The site on CTP synthetase from Halobacteriales posed a problem of mixed chemistry. Aliphatic side chains lay among carboxylates across helices, strands and loops, so a binder had to cover greasy surface without stripping water from charges it could not satisfy.

Target sequence: MRAVIAGPDEDGLGTALESQGVETAAVEGVASRPALEDAGVHDADLFVLTDVGQATAIAVAKDVNPKIRVVVYDDDTIPEFARNQAGLIVDPNLLSADAVAEELTA

Starting nanobody (VHH): QVQLQESGGGLVQAGGSLRLSCTTSGFTNYLYVVSWFRQAPGEEREFVGRIFVRSGTWRYADSVKGRFTISRDNAKNTFYLQMNSLKTEDTAVYYCAAINLKGREQYWGQGTQVTVSS

The predicted pose of the binder on its target:
Amino acid sequence: MRAVIAGPDEDGLGTALESQGVETAAVEGVASRPALEDAGVHDADLFVLTDVGQATAIAVAKDVNPKIRVVVYDDDTIPEFARNQAGLIVDPNLLSADAVAEELTA
Amino acid sequence: QVQLQESGGGLVQAGGSLRLSCTTSGFTNYLYVVSWFRQAPGEEREFVGRIFVRSGTWRYADSVKGRFTISRDNAKNTFYLQMNSLKTEDTAVYYCAAINLKGREQYWGQGTQVTVSS
């Protein structure tokens, strides 16, 4: 299982996924289409967004890889247009990174 | 619109069993976590166990592992907490809660009292 992560890992979901055996790749800088492709989004199982300020990246990731599962893990409110594009939208204050990683790898 | 109601609490002797029910309504999809918590007088609310509605993945607190089991009956929109080998330290108000994984909403029931006598 492979995950592309856009945004900081301050709440530890990237680390928790690695503990479950998931290979992670961080998007460098702005999550543009070239940056997502460089991180391997074409072949990834998960796209993890930890910075909802980059929520437009969700549509790009799904265009590149229509089967990708999208997880938002940020305590800020996601824009309404992106809520239907994400599979999971989780507040780090309500569920720990370990709990979310267990659900994603189940 | 999400509502939870606990039932099944009561008085039971140590070593006995009880089954709590959490009847749910208003779930708009399968992306919920249903959790059980408990709170003894003067103490902070303690996690007991949870189940992810979509995957059925479950986890229990170490203090109840092997004695408590979460299950569900989809036909009745009900989650159960089966409590076996009860101890006096299990005495608490038990709450069920739901977290919407497509949002930030958390919902709580009113709680049900479980009292374990020696």

Binding was never measured, and all structures and outcomes here were computed. Residues are numbered sequentially along each chain, not by an antibody scheme. Each mutant was made from the working design, the best so far, and compared with it.

## Mutant 1: p.Phe52Met

With p.Phe52Met in CDR2, the binder's hold on the target was predicted to loosen. A flexible thioether replaced an aromatic ring, but neither version could be placed reliably on the target, so contacts offered no explanation.

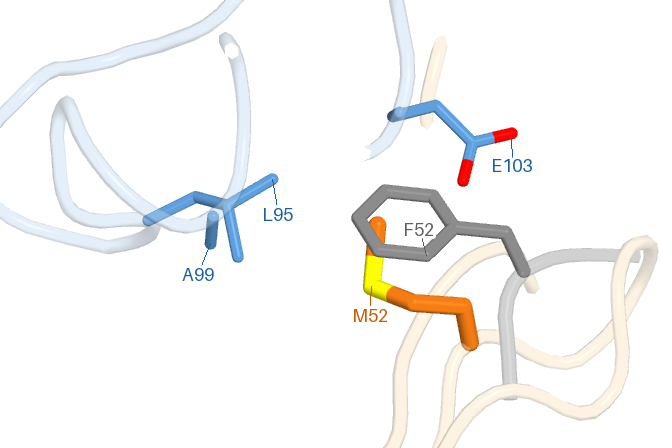
The p.Phe52Met substitution, with the old side chain in gray, the new one in orange, and target Leu95, Ala99 and Glu103 in blue. In every panel, a dashed line is a polar contact in that particular model; the description keeps to bonds found in a majority of the models.

## Mutant 2: p.Ser55Tyr

The p.Ser55Tyr mutant was classified as reducing predicted affinity. This CDR2 position kept a hydroxyl but gained a bulky ring. The binding mode remained uncertain, and the starting design was kept.

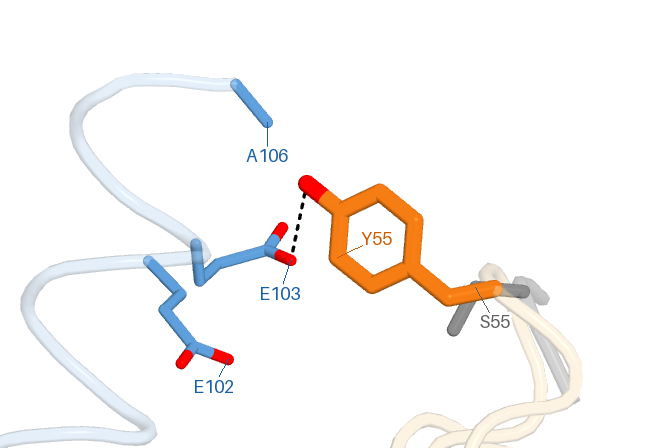
The p.Ser55Tyr substitution with target Glu102, Glu103 and Ala106, the old binder laid onto the new pose.

## Mutant 3: p.Leu101Lys

The p.Leu101Lys variant was modelled as a weaker binder than the working design. It put a positive charge at a hydrophobic CDR3 position, though without a dependable pose for either version the cause could not be traced.

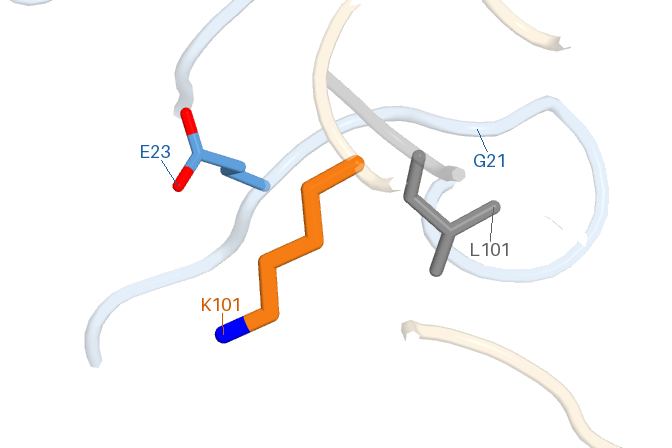
The p.Leu101Lys substitution with target Gly21 and Glu23, the old binder laid onto the new pose.

## Mutant 4: p.Trp58Ile

Provided p.Trp58Ile was present, the predicted hold tightened greatly. The binder now settled into a defined pose, although Ile58, in CDR2, made no lasting contact with the target. The benefit was presumably indirect, with the smaller, β-branched side chain perhaps favoring a useful loop arrangement. This mutant became the working design.

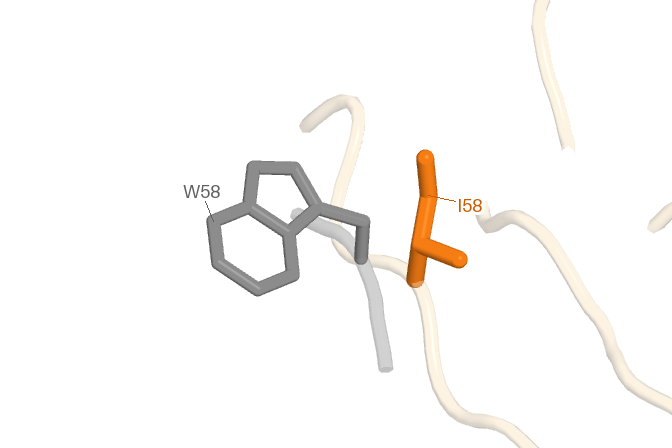
The p.Trp58Ile substitution, with no target residue near enough to draw.

## Mutant 5: p.Leu101Trp

The prediction classed p.Leu101Trp as strongly affinity-reducing. Binder Leu101 had formed a backbone-to-backbone hydrogen bond with target Ile89, whereas the mutant had no reliable pose. Tryptophan offers the same backbone groups, so its bulk may have kept the two chains from pairing.

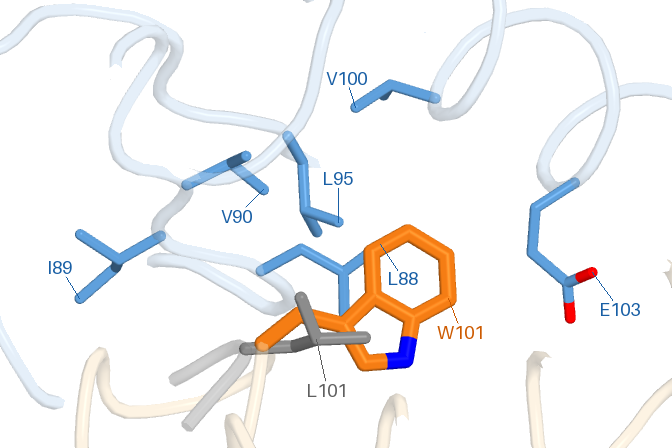
The p.Leu101Trp substitution with target Leu88, Ile89, Val90, Leu95, Val100 and Glu103.

## Mutant 6: p.Phe52Ile

The p.Phe52Ile variant was predicted to bind far more weakly than the working design. Binder Phe52 had rested against target Leu95, Ala99 and Glu103, and with isoleucine the placement became uncertain. Since methionine had also fared worse, this patch seemed to favor a flat ring over hydrophobicity alone.

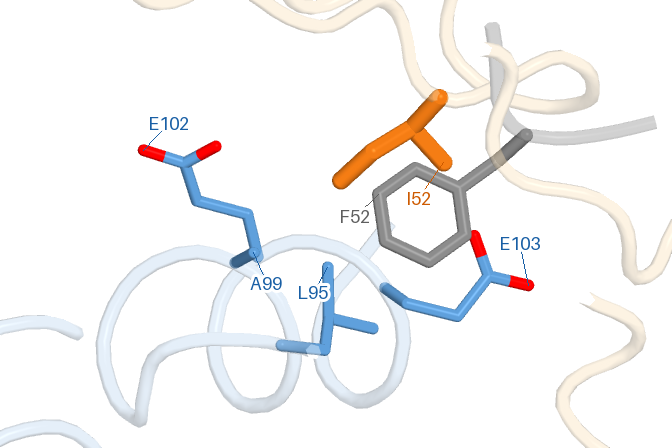
The p.Phe52Ile substitution with target Leu95, Ala99, Glu102 and Glu103.

## Mutant 7: p.Lys102Gly

With p.Lys102Gly in CDR3, the modelled hold loosened sharply. Binder Lys102 had donated a hydrogen bond to the backbone of target Ala86. Glycine removed the amine and added flexibility, either of which could explain why no clear pose remained.

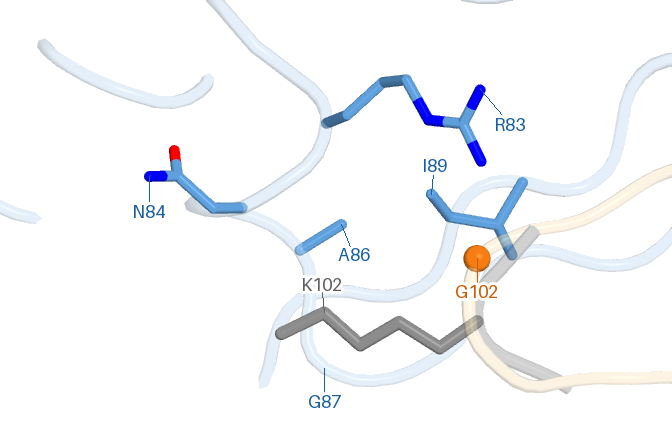
The p.Lys102Gly substitution with target Arg83, Asn84, Ala86, Gly87 and Ile89.

## Mutant 8: p.Ser55Asp

The p.Ser55Asp mutant was classified as greatly reducing predicted affinity. Binder Ser55 had been hydrogen-bonded to target Glu103, and the mutant could not be placed with confidence. Swapping a hydroxyl donor for a carboxylate plausibly set two negative charges against each other.

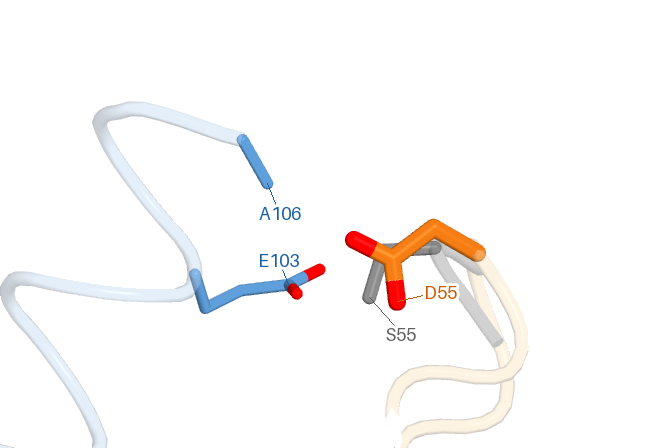
The p.Ser55Asp substitution with target Glu103 and Ala106, the variant laid onto the earlier design's pose.

## Mutant 9: p.Arg104Leu

The p.Arg104Leu variant was computed to be a much weaker binder than the working design. From CDR3, Arg104 had hydrogen-bonded to the backbone of target Asp74, Asp75 and Asp76 while lying against Asp75, Ile89, Val90 and Asp91. Leucine had neither side-chain donors nor a positive charge for this acidic region, which probably explained the loss of a defined pose.

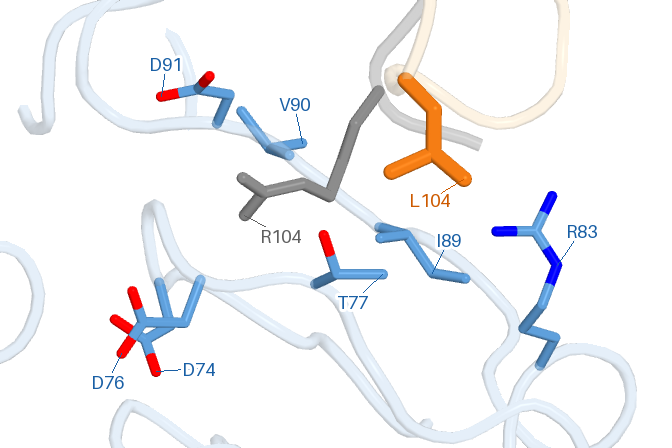
The p.Arg104Leu substitution with target Asp74, Asp76, Thr77, Arg83, Ile89, Val90 and Asp91.

## Mutant 10: p.Ser55Gly

Once p.Ser55Gly was present, the predicted grip slackened greatly. The hydroxyl that had bonded to target Glu103 was gone, and the pose became unreliable. Glycine added neither charge nor bulk, which pointed to the missing side chain or a looser CDR2.

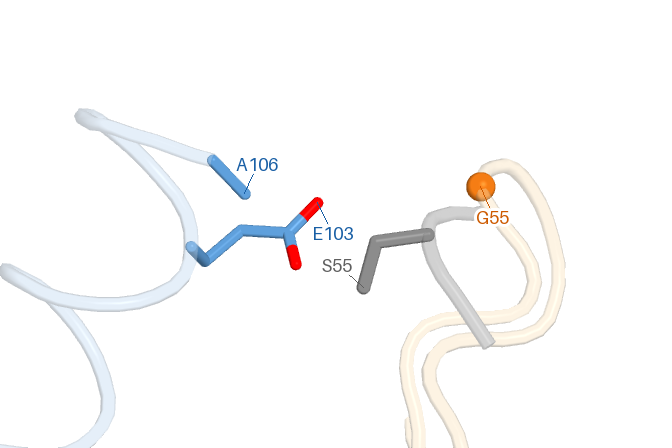
The p.Ser55Gly substitution with target Glu103 and Ala106.

## Mutant 11: p.Lys102Asn

The prediction classed p.Lys102Asn as affinity-reducing. Where lysine had bonded to the backbone of target Ala86, asparagine only grazed target Arg83 and Ile89. Its amide may have been too short to make the same bond, although the penalty was milder than with glycine.

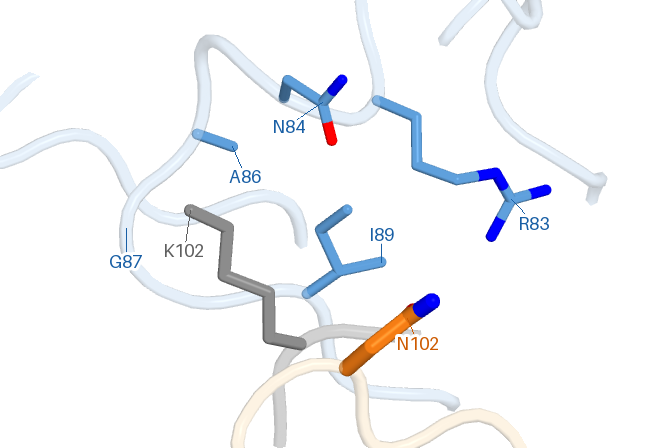
The p.Lys102Asn substitution with target Arg83, Asn84, Ala86, Gly87 and Ile89.

## Mutant 12: p.Ser55Ile

The p.Ser55Ile variant was expected to bind far less tightly than the working design. Isoleucine could not replace serine's hydrogen bond to target Glu103, and no trustworthy pose emerged. Together with tyrosine, aspartate and glycine, it suggested a preference for a small, neutral, polar side chain.

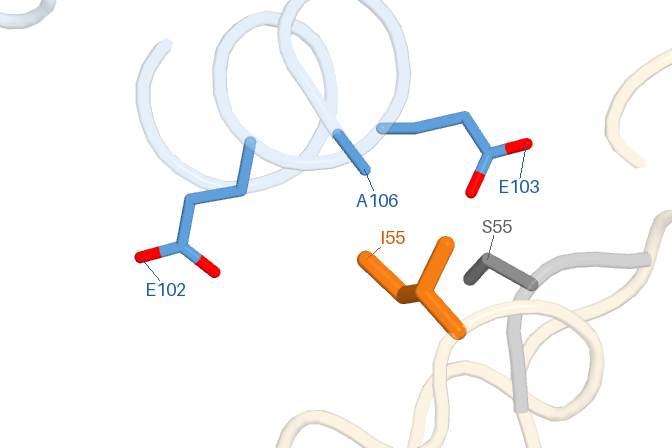
The p.Ser55Ile substitution with target Glu102, Glu103 and Ala106.

## Mutant 13: p.Thr57His

With p.Thr57His in CDR2, the computed hold became much looser. Binder Thr57 had only brushed target Glu103 and Ala106, yet histidine left the complex poorly defined. Such light contacts did not account for so large an effect.

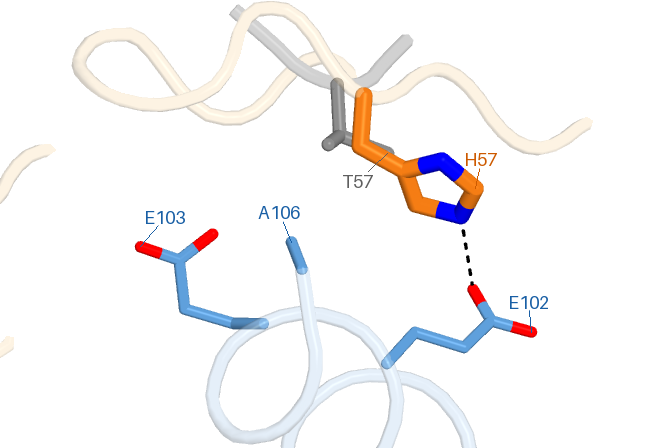
The p.Thr57His substitution with target Glu102, Glu103 and Ala106.

## Mutant 14: p.Val33Phe

The p.Val33Phe mutant was classified as sharply lowering predicted affinity. Val33, in CDR1, had made glancing contact with target Leu95, and the mutant had no settled placement. There may have been no room for a ring without displacing neighbouring binder residues.

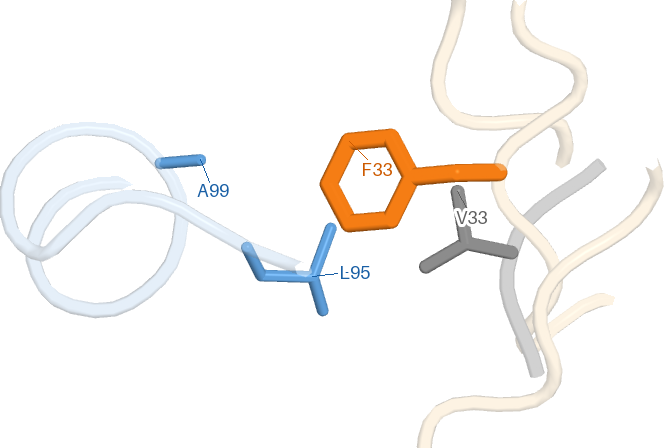
The p.Val33Phe substitution with target Leu95 and Ala99.

## Mutant 15: p.Thr57Asp

The p.Thr57Asp variant was modelled as a far weaker binder than the working design. Threonine's faint contact with target Glu103 and Ala106 gave way to an uncertain pose. Charge repulsion was possible, but histidine had also been costly, so loss of threonine's compact, β-branched shape fitted both results better.

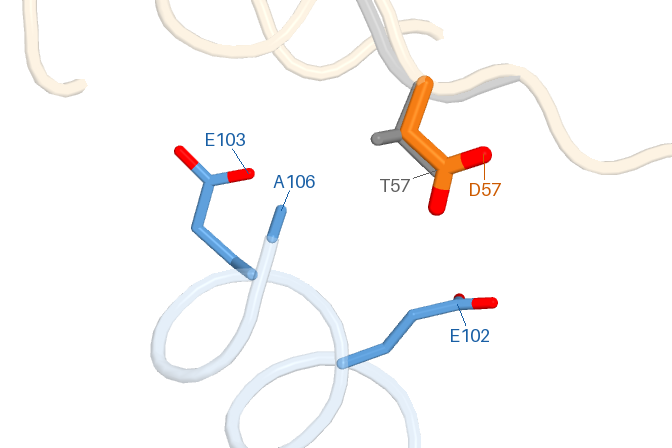
The p.Thr57Asp substitution with target Glu102, Glu103 and Ala106, the variant laid onto the earlier design's pose.

## Mutant 16: p.Tyr30Asp

Provided p.Tyr30Asp was present, the hold was predicted to tighten. Neither residue at this CDR1 position touched the target consistently, but nearby binder Tyr32 now lay against target Leu88, Val90 and Leu95. Meanwhile, binder Ser55 lost its hydrogen bond to target Glu103, and binder Arg104 and Gln106 lost their packing with target Ile89 and Leu94, respectively. Covering the aliphatic patch apparently outweighed these losses, and serine's value seemed not to rest on that bond alone. The substitution joined p.Trp58Ile in the working design.

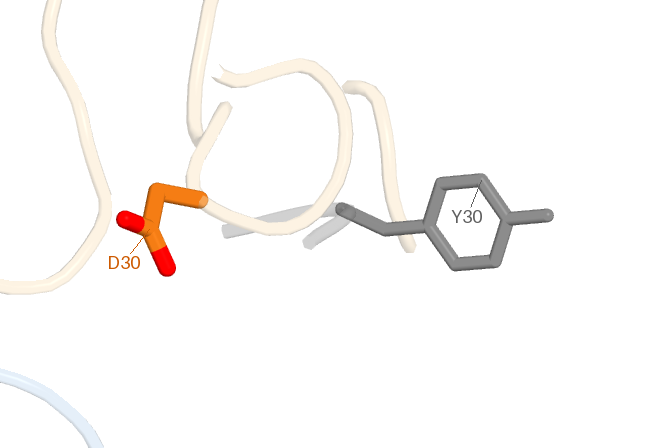
The p.Tyr30Asp substitution, the old binder laid onto the new pose, with no target residue near enough to draw.

## Mutant 17: p.Lys102Glu

The prediction classed p.Lys102Glu as strongly affinity-reducing. Binder Lys102 had hydrogen-bonded to target Arg83 through its own backbone, bonded to the backbone of Ala86 and leaned on Ile89. With glutamate, the pose was no longer dependable. Like glycine and asparagine, it lacked a long side chain ending in a donor, the likely requirement for reaching the target's carbonyls.

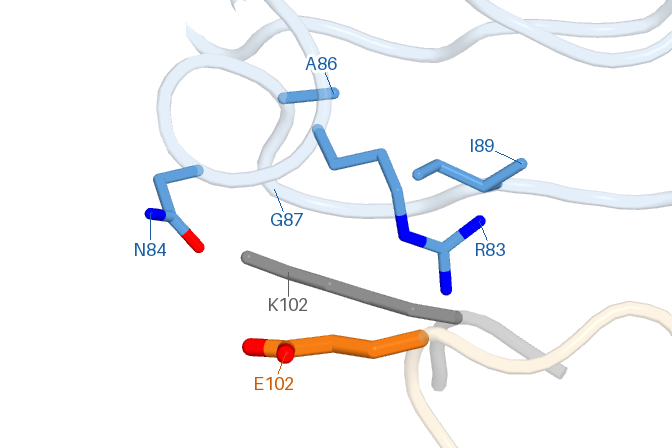
The p.Lys102Glu substitution with target Arg83, Asn84, Ala86, Gly87 and Ile89.

## Mutant 18: p.Glu105Leu

The p.Glu105Leu variant was predicted to bind more weakly than the working design. Both residues at this CDR3 position merely skimmed target Leu94. The added hydrophobicity bought no closer packing, and the contacts left the decline unexplained.

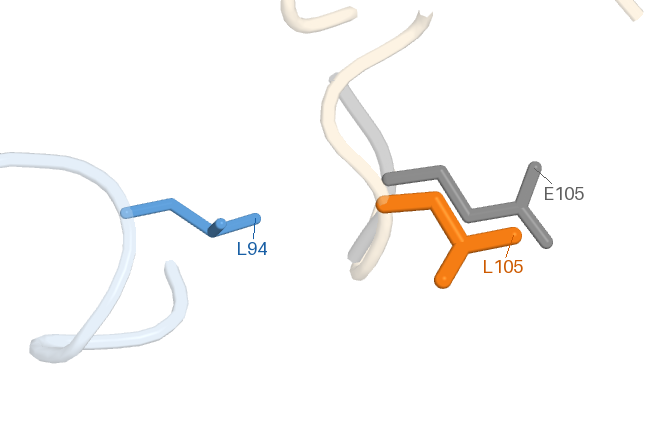
The p.Glu105Leu substitution with target Leu94.

## Mutant 19: p.Asn100Asp

With p.Asn100Asp in CDR3, the modelled hold tightened. Neither residue had a persistent target contact, but binder Gly103 gained backbone-to-backbone hydrogen bonds with target Ile89 and Asp91, and binder Arg54 gained a salt bridge with target Glu103. In exchange, the backbone of binder Lys102 lost its bond to target Arg83, and binder Arg104 lost its bond to the backbone of target Asp76 and its packing against Thr77. The carboxylate may have adjusted CDR3 so that it paired better with the target strand. The substitution was carried forward.

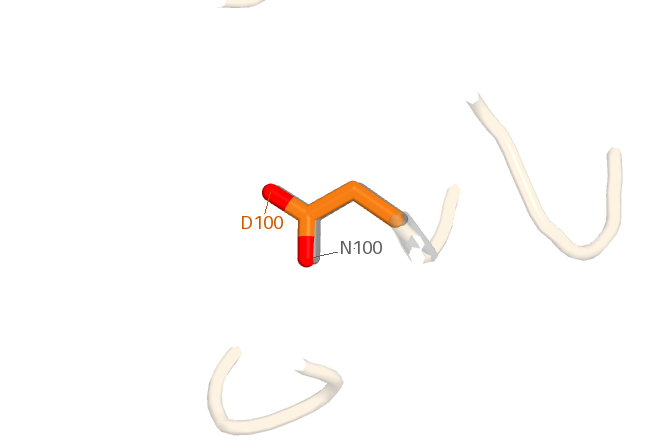
The p.Asn100Asp substitution, with no target residue near enough to draw.

## The resulting design

The best design overall was p.Tyr30Asp + p.Trp58Ile + p.Asn100Asp, which had a confidently modelled interface and was predicted to bind far better than the start.

Final sequence: QVQLQESGGGLVQAGGSLRLSCTTSGFTNDLYVVSWFRQAPGEEREFVGRIFVRSGTIRYADSVKGRFTISRDNAKNTFYLQMNSLKTEDTAVYYCAAIDLKGREQYWGQGTQVTVSS

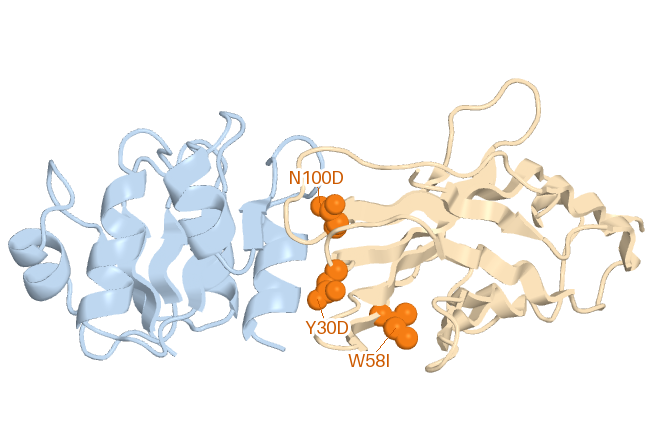
The whole final complex, with the target in pale blue, the binder in pale orange and the side chains that differ from the start as orange spheres.

## What the target favored

The predictions favored a CDR3 that paired with the target's backbone, with binder Leu101 bonding to target Ile89 and binder Gly103 to Ile89 and Asp91. Long, positively charged donors were preferred alongside. Binder Lys102 reached the backbone of target Arg83 and Ala86, while binder Arg104 reached that of Asp74 and Asp75 and formed a salt bridge with Asp91.

Aromatic rings suited the aliphatic patch, where binder Tyr32 covered target Leu88, Val90 and Leu95, and binder Phe52 covered Leu95 and Ala99. Binder Ile99 added contact with target Leu94. On the acidic helix, target Glu103 took a hydrogen bond from binder Tyr32 and lay against Ser55. Binder Arg54 and Arg59 formed salt bridges with target Glu103 and Glu102, respectively, although Arg54 also sat near the like charge of target Arg69. Binder positions 32, 54, 59, 99 and 103 were never varied, so their roles rested on modelled contacts alone.

The predictions disfavored removing the binder's ring at position 52, shortening or reversing the basic side chain at 102, and making 104 or 105 aliphatic. They also went against large rings at 33 or 101, lysine at 101, and every replacement tried for the small hydroxyl residues at 55 and 57. What they favored was keeping these contact residues and pairing them with Asp30, Ile58 and Asp100, which made no steady contact themselves and probably helped by shaping the loops.